Engineer: The target is a polyhydroxyalkanoic acid system protein from Zooshikellaceae: MANIEIKRTHGTTIEKAKQAVQQIADEMQSSMGLTCQWDSDYHLTFKQTGVQGSIKVTEERVEIDVKLNAIMKAFKGTIEQQINQRLDKLIKS

The starting design is a 65-residue minibinder: MTAMDRIRRWIGRLKREIDREAEEAKRRAGSDASKKTIERFARVMFVLTLLIVLLFLLEHIRKND

In silico complex, binder last:
């Protein structure tokens, strides 16, 4: 079902992790008009044409699930490669 | 300068790069359907980039706890 699943121990408090998630959600909304909604206190969903998913915050982890539509699924490998290249630029900048 | 300020500037640069690549691809596209697919690809790239930025932000918070 989910095409991309990321589970990362946040190593901080659930409230600080939630604040980080809120900041990213704000950026998604402000930069692209992406629909973001807290379905519960610690479960955010987001959607736009071609991509939808959720971010869950627990005491231990942030759990990210992303679903790509059929067309974008075909590009999953390219998408991952492009993201890795752009992360390398972040580290170097 | 704060880590969040650095991240915001990086997001801005990355958005401009993704938008530029999308515009170049749309100039080569021969149909409205192809242009819409290119726009969706750019949106997916940016969303996934922001999710990765979240992971870096969490690491930053962890180190400052």
């Amino acid at each position: 079902m989910a095409n991309i699943e990321i589970k990362r121990t946040h190593g901080t408090t659930i409230e600080k992790a939630k604040q980080a998630v809120q900041q990213i959600a704000d950026e998604m909304q402000s930069s692209m008009g992406l629909t973001c909604q807290w379905d519960s206190d610690y479960h955010l969903t987001f959607k736009q044409t071609g991509v939808q998913g959720s971010i869950k915050v627990t005491e231990e982890r942030v759990e990210i699930d992303v679903k790509l539509n059929a067309i974008m699924k075909a590009f999953k490998g390219t998408i991952e490669q492009q993201i890795n290249q752009r992360l390398d630029k972040l580290i170097k900048s | 300068m704060t880590a969040m300020d650095r991240i915001r500037r990086w997001i801005g640069r990355l958005k401009r790069e993704i938008d530029r690549e999308a515009e170049e691809a749309k100039r080569r596209a021969g149909s409205d359907a192809s242009k819409k697919t290119i726009e969706r690809f750019a949106r997916v790239m940016f969303v996934l980039t922001l999710l990765i930025v979240l992971l870096f932000l969490l690491e930053h918070i962890r180190k400052n706890d």

How does it sit?

Analyst: Every structure and effect on binding here is computed, not measured. The binder's second helix lays Val47, Leu48, Leu51, Leu54 and Leu58 into a hydrophobic surface formed by the target's strands and helices. Its first helix reaches target Glu27, Ser31 and Arg86, and its terminal Asp65 pairs with target Lys16.

Engineer: Take K15T/L54Y. Binder Lys15 touches target Ser31, and Leu54 sits among target Ala20, Val21, Ile24 and Ile55.

Analyst: That mutant scores far below the start, which remains the baseline. It cannot be placed reliably on the target, so its contacts are unknown. Tyrosine may be too large and polar for the leucine's pocket.

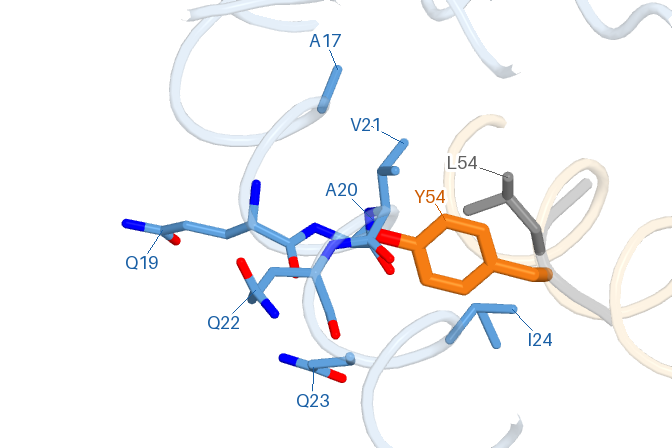
L54Y is overlaid on the earlier pose near target Ala20, Val21 and Ile24, with the old side chain gray, the new orange and target residues blue. The close-ups each come from a single predicted structure, whose polar contacts are dashed; the description keeps to bonds found in a majority of the models.

Engineer: What about W10L/F46Y? Trp10 lies against target Arg86 and Leu90, and Phe46 against target Ser31 and Met32.

Analyst: Predicted binding is about the same, and neither edit is kept. Tyr46 adds hydrogen bonds to target Glu27 and Ser31, while Leu10 retains only Leu90. The gain and loss may cancel.

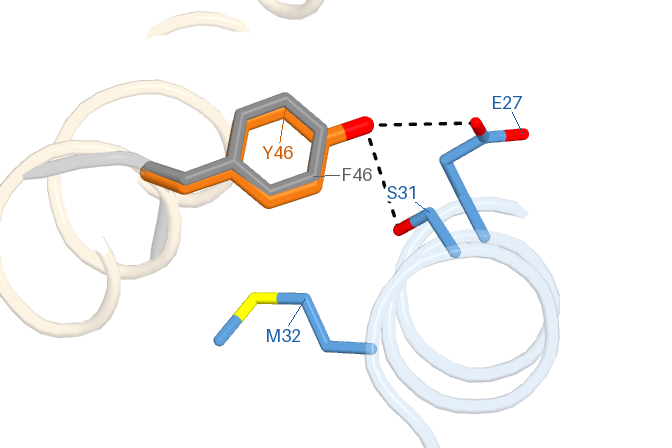
F46Y is shown with target Glu27, Ser31 and Met32.

Engineer: R40E/F46K replaces that phenylalanine too, along with Arg40, which touches target Thr49.

Analyst: It is predicted to bind more tightly and becomes the baseline. Glu40 keeps that contact, reaches target Met72 and hydrogen-bonds to target Asn69. Lys46 still touches target Met32. The new hydrogen bond may help, though the edits' effects cannot be separated.

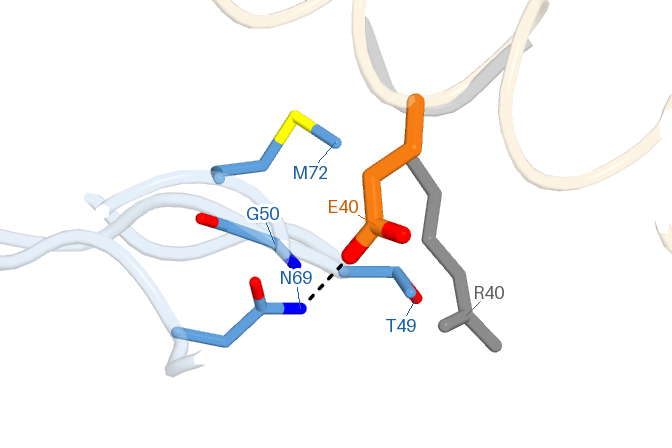
R40E is shown with target Thr49, Asn69 and Met72.

Engineer: And M45F/L54Y? Met45 contacts target Ile79, Gln82, Ile83 and Arg86, while Leu54 fills its pocket by target Ile24.

Analyst: The predicted effect is strongly negative, again with no dependable placement. Both mutants carrying Tyr54 behave this way, which suggests crowding there, although that edit never appears alone.

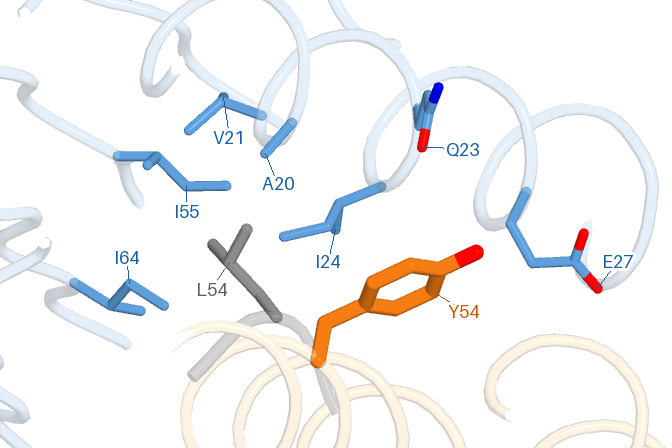
L54Y is shown with target Ala20, Val21, Ile24 and Ile55.

Engineer: In K15Q/L50T, Lys15 starts against target Ser31, and Leu50 against target Glu27, Met28 and Met32. What happens?

Analyst: The calculation favors it, and both edits carry forward. Gln15 hydrogen-bonds to Ser31, while Thr50 keeps the methionines but leaves Glu27. Binder Arg8 gains a salt bridge to that glutamate, and binder Met4 meets target Gln23. Perhaps the smaller threonine lets the first helix settle closer.

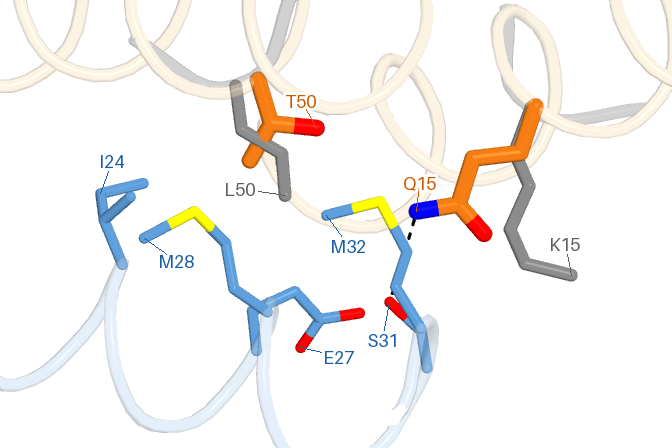
L50T and K15Q are shown with target Glu27, Met28, Ser31 and Met32.

Engineer: Q15H/F56M changes that hydrogen-bonding glutamine and Phe56, now beside target Ile91.

Analyst: It scores level with the baseline, which stays. His15 trades the hydrogen bond for contact with target Met32, and Met56 touches target Leu87 and Ile91. Extra packing may offset the lost bond.

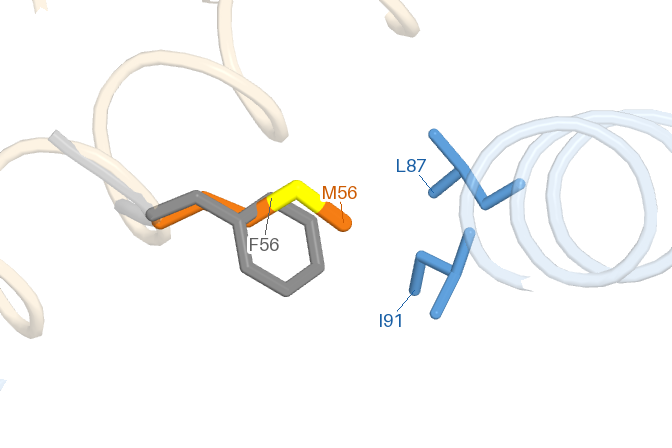
F56M is shown with target Leu87 and Ile91.

Engineer: How does G12R/V53G fare? Gly12 has no lasting target contact, and Val53 only grazes target Leu87.

Analyst: This mutant scores above the baseline and replaces it. Arg12 forms a salt bridge with target Glu27 and a hydrogen bond with target Ser30, while Gly53 just brushes target Ile24. A long, positive side chain plausibly suits this acidic, polar patch, and the valine has little packing to lose.

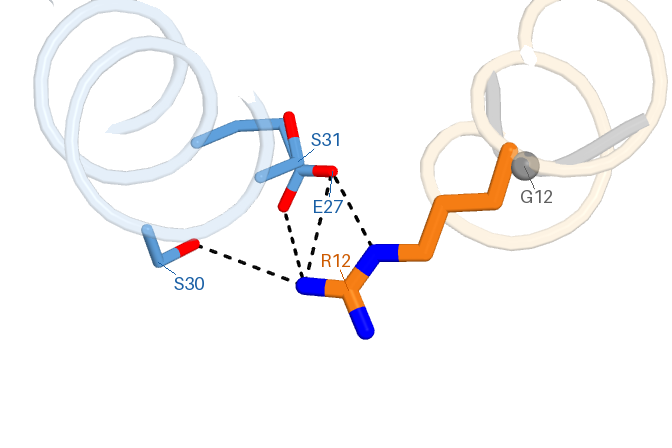
G12R is shown with target Glu27, Ser30 and Ser31.

Engineer: G53E/L55Q alters that new glycine and Leu55, which rests on target Arg8.

Analyst: It is predicted to bind much more weakly. Gln55 hydrogen-bonds to target Arg8, but Glu53 scarcely reaches target Ile24 and Leu90, and binder Leu54 loses target Ile55. Placing polar groups in largely hydrophobic surroundings probably costs more than the hydrogen bond repays.

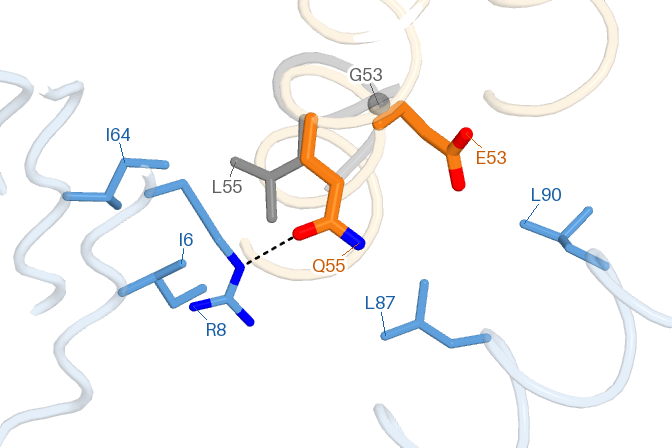
L55Q and G53E are shown with target Ile6, Arg8, Leu87 and Leu90.

Engineer: What of K46Y/F56I? Lys46 touches target Met32, and Phe56 now covers target Leu87 and Leu90.

Analyst: The calculation disfavors it. Tyr46 keeps Met32, but Ile56 holds only Leu90, and binder Arg12 loses its bond to target Ser30. Either loss could contribute.

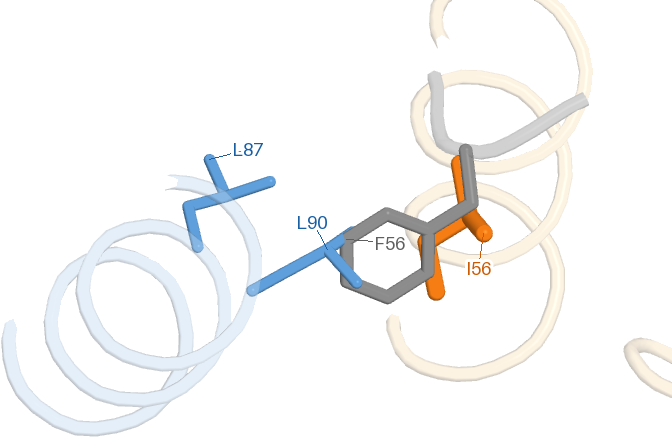
F56I is shown with target Leu87 and Leu90.

Engineer: Consider R43A/L57Y. Arg43 hydrogen-bonds to the backbone of target Thr49, and Leu57 lies on target Ala20 and Gln23.

Analyst: The predicted effect is negative. Ala43 cannot make that side-chain bond and hardly reaches the target, while Tyr57 keeps only Ala20. Both the arginine's reach and the leucine's fit may matter.

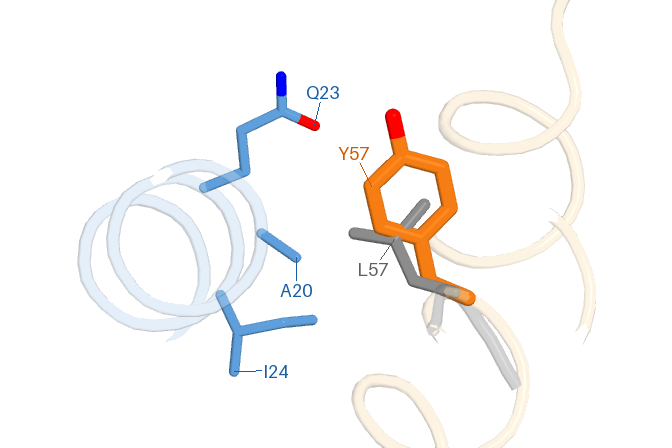
L57Y is shown with target Ala20, Gln23 and Ile24.

Engineer: And R12Y/Q15F? Arg12 engages target Glu27 and Ser30, and Gln15 bonds to target Ser31.

Analyst: It scores below the baseline. Tyr12 hydrogen-bonds to Glu27 and touches Ser31, while Phe15 leans on target Met32. The salt bridge and the bonds to the serines disappear, and aromatic packing seems a poor substitute.

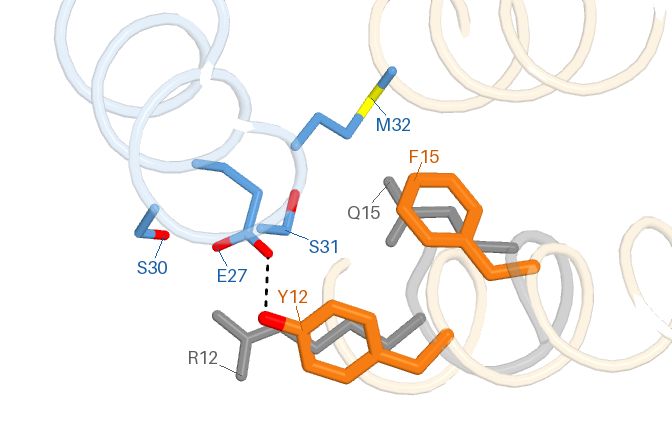
R12Y and Q15F are shown with target Glu27, Ser30, Ser31 and Met32.

Engineer: T37M/E40Q changes Thr37, on target Phe75, and Glu40, which bonds to target Asn69 and touches Met72.

Analyst: The prediction is essentially unchanged, so the baseline holds. Gln40 preserves both contacts, suggesting that they do not need the charge. Met37 adds target Ile71 without an evident net benefit.

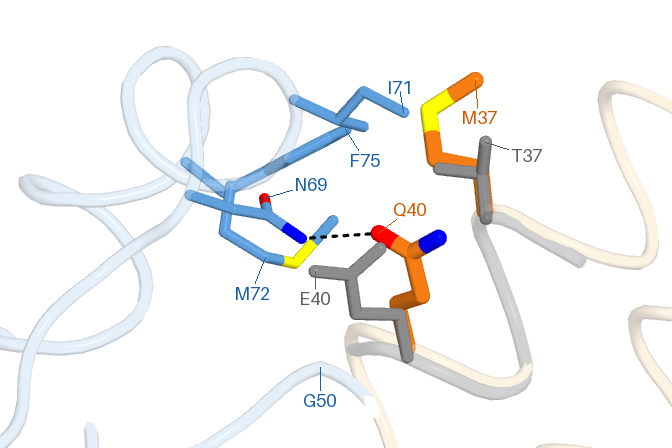
E40Q and T37M are shown with target Asn69, Ile71, Met72 and Phe75.

Engineer: What about E21M/F56M? Glu21 has no stable target contact in this baseline, and Phe56 covers target Leu87 and Leu90.

Analyst: The predicted effect is positive, making this the baseline. Met21 also lacks a stable contact, and Met56 touches only Leu90. Elsewhere, binder Thr37 gains target Ile71 while binder Val44 loses target Met72. These contacts do not explain the gain.

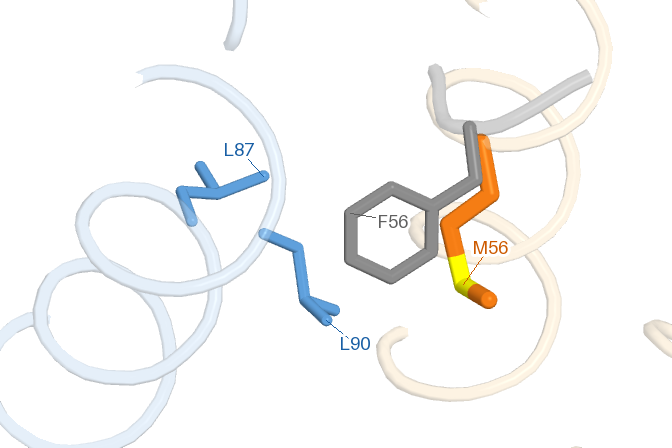
F56M is shown with target Leu87 and Leu90.

Engineer: In G53Y/L55I, Gly53 starts just within reach of target Ile24, and Leu55 against target Arg8 and Leu87.

Analyst: That mutant is heavily disfavored by the calculation. Ile55 keeps the same partners and Tyr53 meets target Leu90, but binder Met4 and Thr37 lose target Ile24 and Ile71, respectively. The bulky ring may shift how the binder sits, or isoleucine's branching may fit poorly.

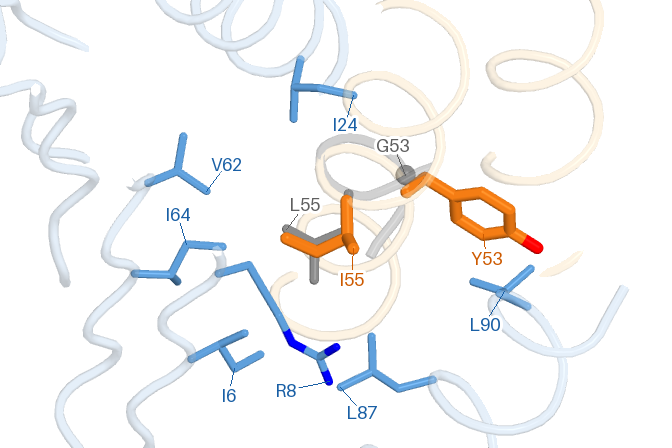
L55I and G53Y are shown with target Arg8, Ile24, Leu87 and Leu90.

Engineer: R12I/L57V replaces Arg12, the partner of target Glu27 and Ser30, and Leu57, on target Ala20 and Gln23.

Analyst: It scores far below the baseline. Ile12 only skims target Glu27 and Ser31, and the shorter Val57 loses Gln23. Giving up charge pairing and packing together likely explains the drop.

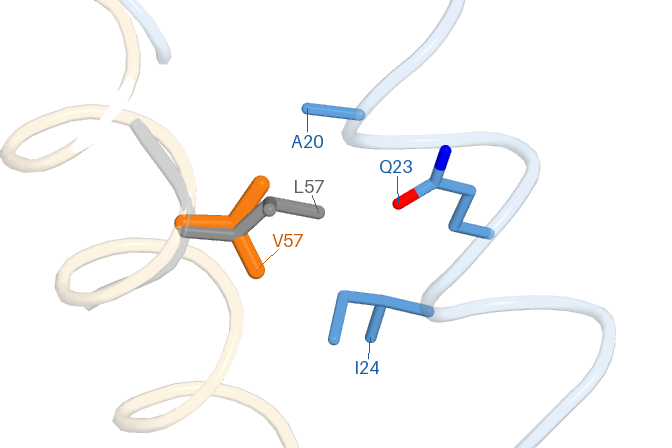
L57V is shown with target Ala20, Gln23 and Ile24.

Engineer: How about L48W/L51F? Leu48 contacts target Ile4, Val66 and Ile83, and Leu51 contacts target Met28, Phe46, Ile55 and Ile64.

Analyst: It is predicted to bind more weakly. Trp48 adds target Ile6 and Ile79, and Phe51 swaps Met28 for Val66. However, binder Thr37, Glu40 and Met45 lose target Phe75, Met72 and Ile79, respectively. The larger rings may prop that end of the helix away.

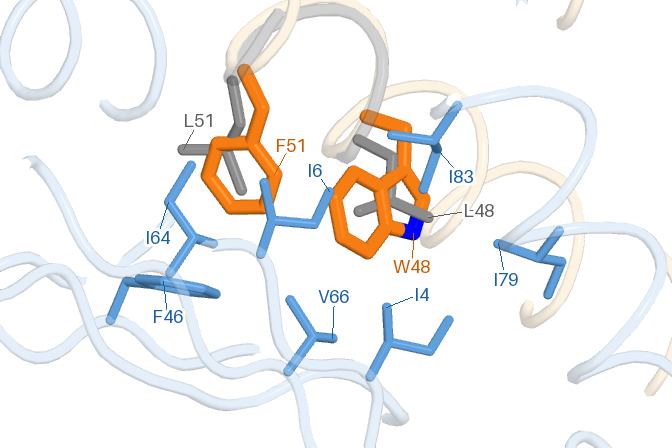
L51F and L48W are shown with target Ile4, Ile6, Phe46, Val66 and Ile79.

Engineer: And E40Q/K46V? Glu40 currently touches target Met72, and Lys46 touches target Met32.

Analyst: The calculation disfavors it. Both contacts persist and Gln40 bonds to target Asn69, but binder Arg12 loses its bond to target Ser30. Since E40Q with T37M scores level, valine is the likelier cause, perhaps because it suits a helix less well than lysine.

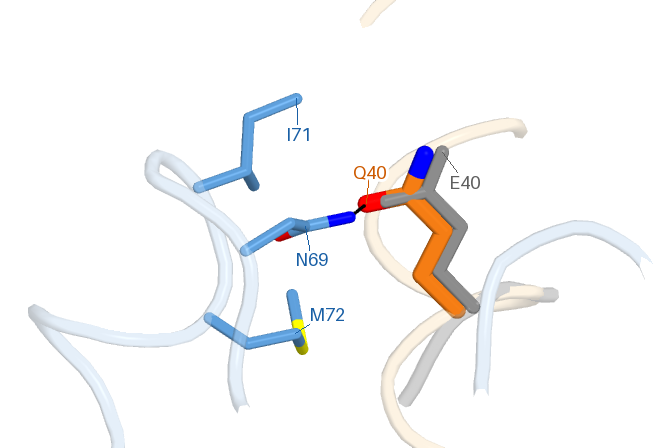
E40Q is shown with target Asn69, Ile71 and Met72.

Engineer: Which design comes out best overall?

Analyst: The one carrying G12R/K15Q/E21M/R40E/F46K/L50T/V53G/F56M. It has a confidently modelled interface and is predicted to bind far more tightly than the start. Its sequence is: MTAMDRIRRWIRRLQREIDRMAEEAKRRAGSDASKKTIEEFARVMKVLTTLIGLLMLLEHIRKND

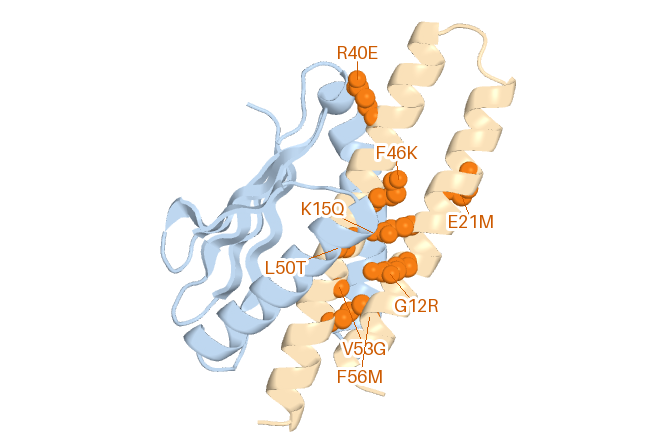
The final complex is shown with the target pale blue, the binder pale orange and side chains that differ from the start as orange spheres.

Engineer: So what does this target want from a binder?

Analyst: The predictions favor a helix with an aliphatic core at binder positions 47, 48, 51, 54 and 58, flanked by Phe41, Met45, Leu55 and Leu57. Beside it, they favor polar partners for target Glu27, Ser30 and Ser31: binder Arg8, Arg12 and Gln15, with a small Thr50 nearby. They also favor Lys46 by target Met32, Arg43 reaching the backbone of target Thr49, and glutamate or possibly glutamine at binder position 40, near target Asn69.

Because the edits come in pairs, lessons about single positions are inferences. On that basis, the predictions argue against aromatic bulk at binder positions 48, 51 and 54, a large or charged residue at 53, and replacing Arg12, Leu55 or Leu57. They favor side chains that fit the hydrophobic surface without crowding it, with charges and hydrogen bonds kept at its rim.